The target is F0F1 ATP synthase subunit epsilon from Clostridia.

Target sequence: MKPLKRRKRSGGEKSMPFEIGLYSPQKKLVKKVNMVVLPGVEGNLGILTGHVPLITAVKPGKIKVVGENFEEYYNIGFGLMEVLPGRTVVITDNFSEEKGQNGA

Starting minibinder sequence: MEVEEFMEKADRALPQLEDPEDVKQFLKALASILKVMFPDVLSDEEVEGLVEDALERYRRRRQ

The two are predicted to dock like this:
Amino acid sequence: MKPLKRRKRSGGEKSMPFEIGLYSPQKKLVKKVNMVVLPGVEGNLGILTGHVPLITAVKPGKIKVVGENFEEYYNIGFGLMEVLPGRTVVITDNFSEEKGQNGA
Amino acid sequence: MEVEEFMEKADRALPQLEDPEDVKQFLKALASILKVMFPDVLSDEEVEGLVEDALERYRRRRQ
Repeated sequence: MKPLKRRKRSGGEKSMPFEIGLYSPQKKLVKKVNMVVLPGVEGNLGILTGHVPLITAVKPGKIKVVGENFEEYYNIGFGLMEVLPGRTVVITDNFSEEKGQNGA
Repeated sequence: MEVEEFMEKADRALPQLEDPEDVKQFLKALASILKVMFPDVLSDEEVEGLVEDALERYRRRRQ
């Protein structure tokens, strides 16, 4: 066993929040979050602060939105996503909060 | 965001879809989105034209 050091760290790294915007014909929602996971073309795509700029299609499925004190899920339809510095925008033909998830 | 910028982003996303049925459903979603995102800018006829133009550009790239 080699003597590794590393330094003791108290845990994971802090991540700065970014803004997620969900937009559909009927409504919009903007939240500060630490992570979003959404149904991209090739499967679920995770977005954290500092993700490189990206434009991609999204497919119907569930988007997971995680903030400091909450984790929420929304159903979304087809649309597009753009990742920008400090924010991610998802424009879709519909979204709705998944029922019953408000457990904080 | 303006209509032209939105359609440019849609054109960049559309070729990423491999399944022709997903392409069709994406275009239906795009029409619904345009009608409500730009209600005082686009008529229903203009929305259908934009979607049809996007489909035509997509088809030309596949040939």

All structures and changes in binding described here are computed, not measured.

## Design 1: F26A

The F26A variant is predicted to bind less well than the starting design. F26, in binder helix 2, rests against target F78 and G79, and the alanine variant yields no reliable pose. Removing the ring probably leaves this nonpolar patch uncovered.

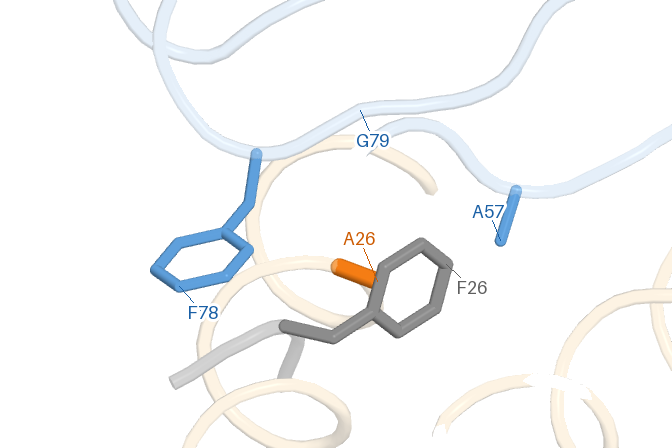
F26A near target A57, F78 and G79, with the old side chain gray, the new one orange and target residues blue. Throughout, dashed lines are the polar contacts of just the one model drawn; the text counts only contacts that most of the models share.

## Design 2: F6Y+I33N

Introduced into the starting design, F6Y+I33N loosens predicted binding. Binder F6, in helix 1, touches target L80 and I91, while I33, in helix 2, meets target I91, T92 and D93. The variant cannot be placed with confidence. Both replacements bring polar groups to the hydrophobic surface around I91, and either could be responsible.

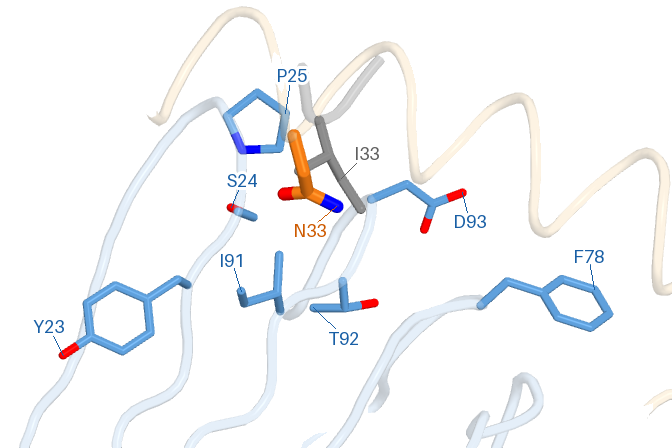
I33N with target P25, I91, T92 and D93.

## Design 3: L14G+L55R

For L14G+L55R, predicted binding is much higher, and this design becomes the current lead. Neither binder position, in helices 1 and 3 respectively, touches the target consistently before or after, and binder M37 loses its contact with target I91. The contacts do not explain the gain, nor can it be assigned to either replacement alone.

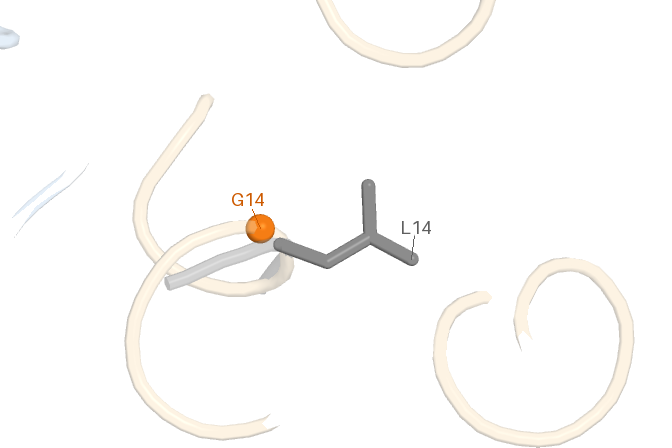
L14G, with no target residue near enough to be drawn.

## Design 4: K9M+A13K

K9M+A13K seems to hurt predicted binding badly. In helix 1, binder K9 lies against target I55 and forms a salt bridge with E82, while binder A13 fits against target T56 and A57. No dependable pose emerges for the variant. Methionine cannot make the salt bridge, and lysine may be too long for the alanine site, but the effects are not separated.

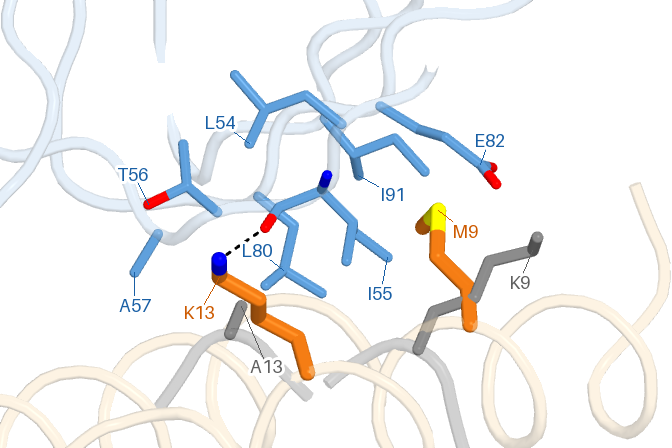
K9M+A13K with target I55, T56, A57 and E82.

## Design 5: Q25R

The Q25R variant is rated strongly detrimental to predicted binding. Binder Q25, in helix 2, leans on target F78, and with arginine the binder's placement becomes uncertain. Although arginine can stack on aromatic rings, it may fit this site less well than the shorter, neutral glutamine.

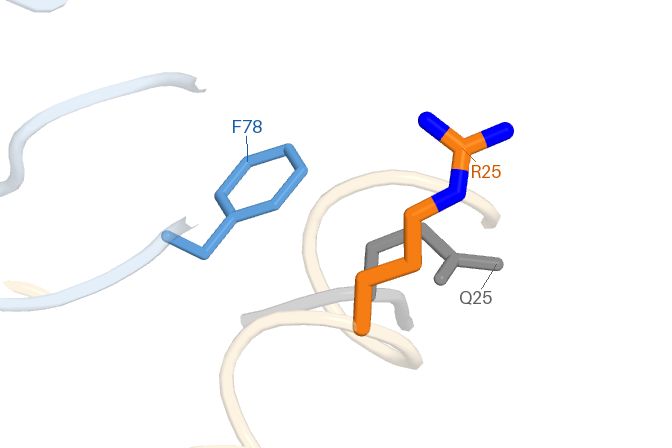
Q25R beside target F78.

## Design 6: A29I

Built into the current lead, A29I greatly weakens modelled binding. Binder A29 sits against target F78 and D93, and the isoleucine variant has no well-defined pose. A branched side chain probably needs more room than is available where helix 2 approaches the target.

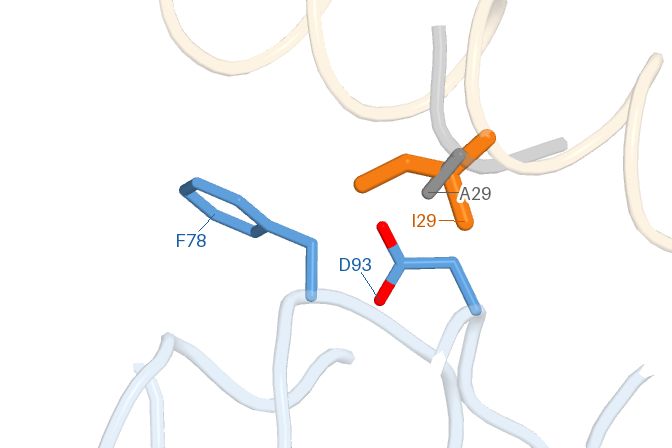
A29I with target F78 and D93.

## Design 7: D22W

For D22W, expected binding is much lower. Binder D22, in helix 2, forms a salt bridge with target K59 and touches F78. The variant gives no trustworthy pose, plausibly because tryptophan removes the negative charge and adds considerable bulk.

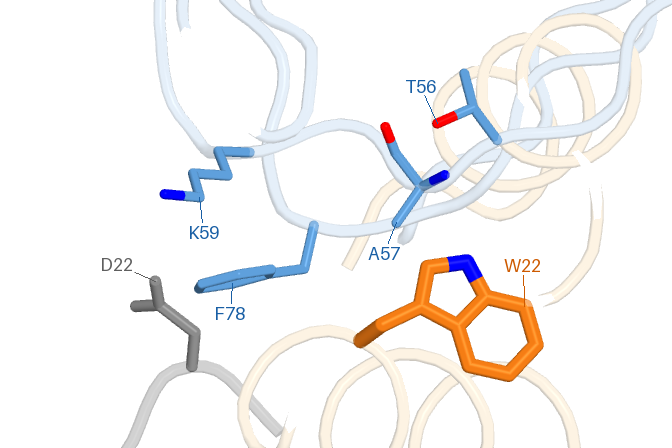
D22W overlaid on the earlier pose, with target K59 and F78.

## Design 8: I33F+V36L

I33F+V36L appears to harm predicted binding severely. In the current lead, binder I33 contacts target P25, I91, T92 and D93, and V36, a helical turn away, also touches P25. The variant finds no reliable position on the target. Both replacements remain hydrophobic but are larger, so crowding by either or both is a possible cause.

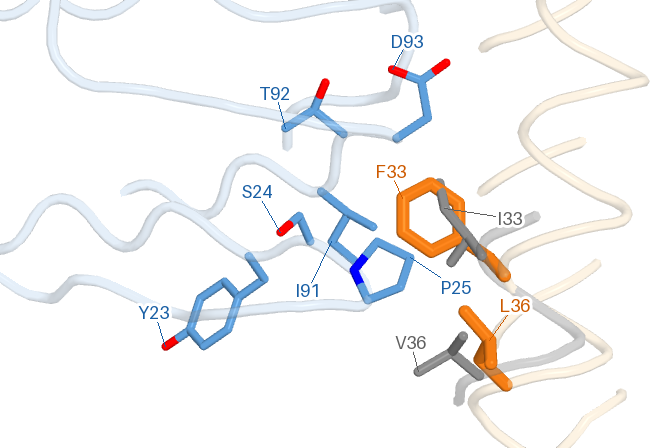
I33F+V36L with target P25, I91, T92 and D93.

## Design 9: D22R

The D22R variant is computed to bind far more weakly. The binder aspartate that pairs with target K59 and touches F78 gives way to a positive side chain, and no convincing pose results. As with tryptophan, the salt bridge is no longer possible, and arginine may also repel K59.

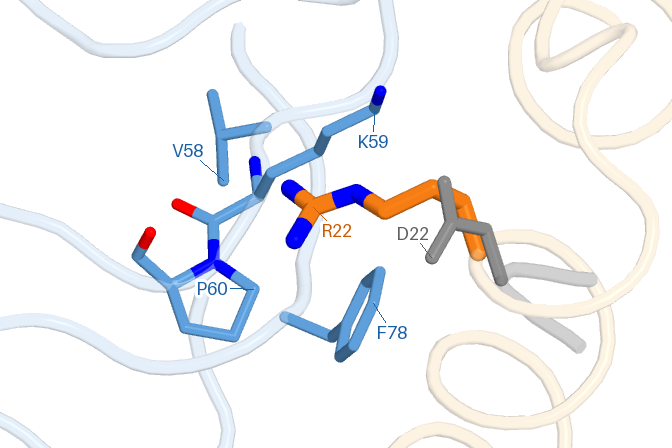
D22R overlaid on the earlier pose, with target K59 and F78.

## Design 10: M37F

Engineered into the current lead, M37F tightens predicted binding and is carried forward. Binder M37, in helix 2, makes no persistent target contact, whereas phenylalanine reaches target Y23, S24 and I91. Its broad, rigid ring probably covers a largely nonpolar patch that the flexible methionine leaves open.

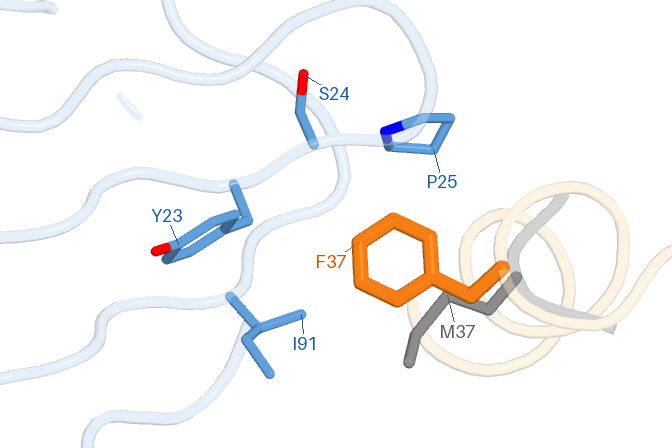
M37F with target Y23, S24, P25 and I91.

## Design 11: F37H

For F37H, modelled binding is far lower. Histidine keeps none of the contacts that binder F37 makes with target Y23, S24 and I91, and binder I33 also loses touch with target D93. A ring alone seems insufficient, perhaps because that of histidine is smaller and more polar.

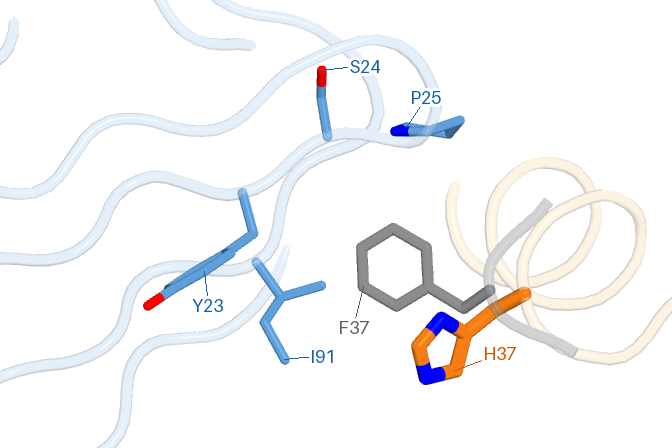
F37H with target Y23, S24, P25 and I91.

## Design 12: Q25L

Q25L seems to impair predicted binding markedly. Leucine touches target F78 just as binder Q25 does, so the contacts offer no explanation. Taken with Q25R, the result suggests a preference for glutamine that neither positive charge nor greater hydrophobicity satisfies.

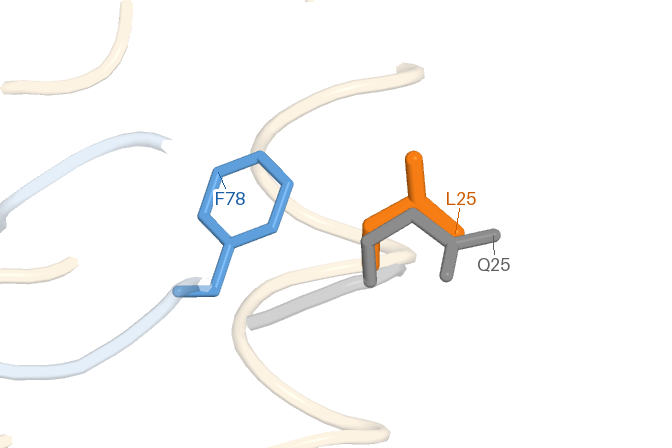
Q25L beside target F78.

## Design 13: F37L

The F37L variant is judged detrimental to predicted binding. Binder F37 meets target Y23, S24 and I91, but leucine holds no lasting contact. The penalty is smaller than for histidine, which suggests that hydrophobicity helps, while the reach and flat face of phenylalanine are needed to engage the patch.

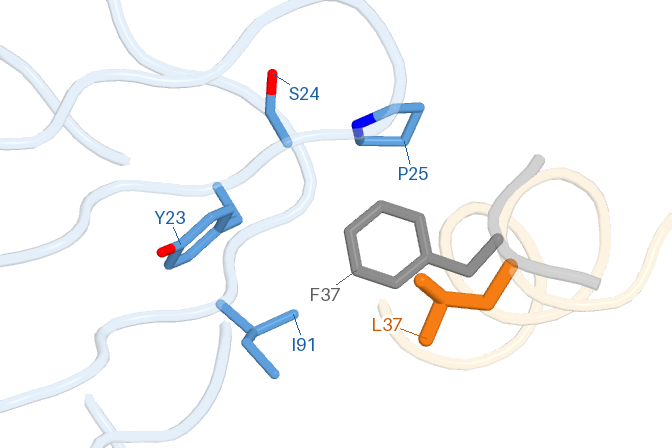
F37L with target Y23, S24, P25 and I91.

## Design 14: K9E

Placed in the current lead, K9E sharply loosens predicted binding. Binder K9 lies along target I55 and pairs with E82, whereas the glutamate variant has no dependable pose. Glutamate would set one negative charge against another. This single replacement supports a role for the salt bridge, which K9M+A13K also removes.

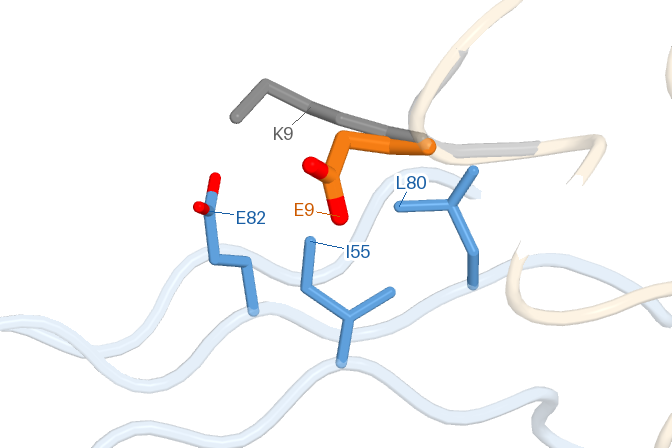
K9E overlaid on the earlier pose, with target I55, L80 and E82.

## Design 15: D22Y

For D22Y, computed binding is much lower. Tyrosine retains the contact with target F78 but loses the salt bridge to K59. Elsewhere, binder L17 parts from target K59 and binder F26 from target A57, while binder E18 no longer lies near the like-charged target E42. Every replacement tried at position 22 removes the negative charge and adds size, so a small acidic residue appears best suited.

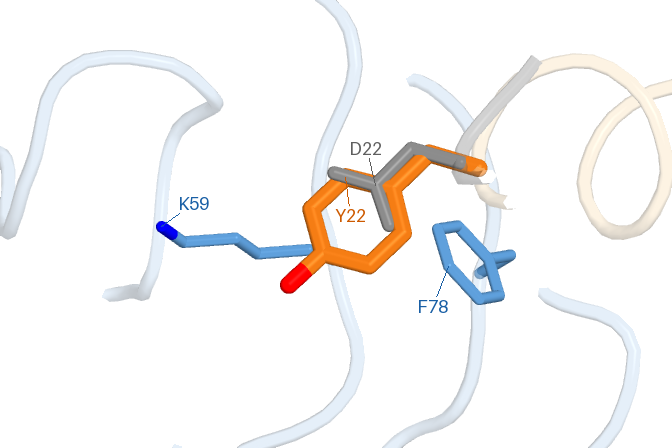
D22Y with target K59 and F78.

## Design 16: Q16E+V36I

Q16E+V36I appears to reduce predicted binding substantially. Binder Q16, in helix 1, hydrogen-bonds to target T56 and the backbone of I55. Glutamate keeps the T56 bond and gains contact with target V41, but loses the backbone bond, probably because it lacks the amide donor. Isoleucine touches target P25 as binder V36 does, and binder E18 is no longer close to target E42. The lost bond is a plausible cause, but the added bulk at position 36 may also contribute.

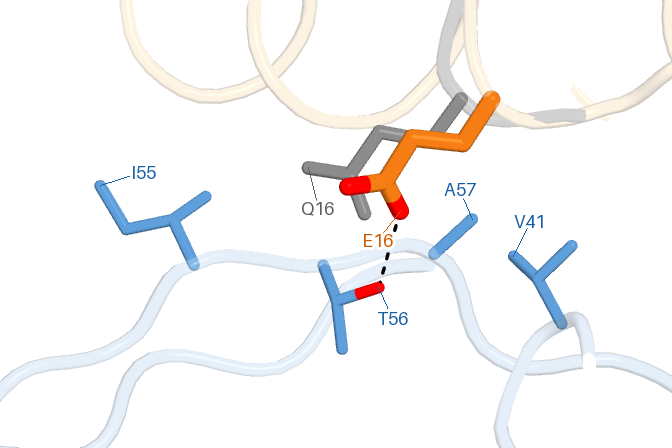
Q16E with target V41, I55, T56 and A57.

## Design 17: V36G

The V36G variant is predicted to bind better and becomes the current lead. Binder V36 rests on target P25, which glycine only grazes. Binder I33 also loses contact with P25, while binder M1 gains one with target I91. Removing the side chain may let helix 2 settle more favorably. This would fit the losses with leucine and isoleucine here, although each comes with a second replacement.

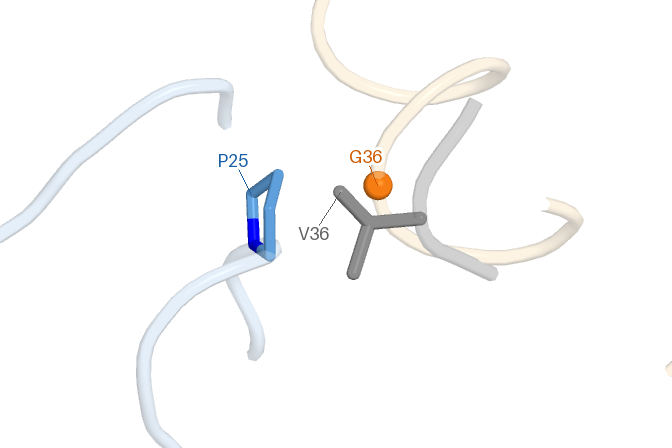
V36G beside target P25.

## Final design and target preferences

The best design overall carries L14G+L55R+M37F+V36G. It is predicted to bind far better than the starting design, with a confidently modelled interface.

Final sequence: MEVEEFMEKADRAGPQLEDPEDVKQFLKALASILKGFFPDVLSDEEVEGLVEDARERYRRRRQ

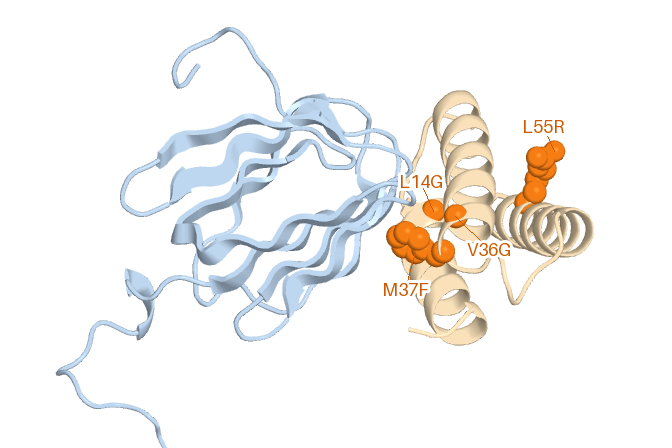
The final complex, with the target pale blue, the binder pale orange and side chains that differ from the start as orange spheres.

Along binder helix 1, the predictions favor a positive K9 opposite target E82. They are also consistent with keeping F6 on target L80 and I91, a small A13 against T56 and A57, and the Q16 amide at the I55 backbone, although these positions are varied only in pairs.

Along helix 2, they favor an acidic D22 opposite target K59, Q25 and a small A29 beside target F78, and an aromatic F26, which finally lies on target A57 and G79. Phenylalanine is preferred at binder position 37, covering target Y23, S24, P25 and I91, with glycine next to it at 36. Isoleucine appears suitable at 33, again on paired evidence. L14G+L55R is favored as a pair, for reasons the contacts leave open.

The predictions argue against reversing the charge at binder position 9 or 22, putting aromatic rings at 22, replacing Q25 with arginine or leucine, enlarging A29, or exchanging F26 or F37 for smaller side chains.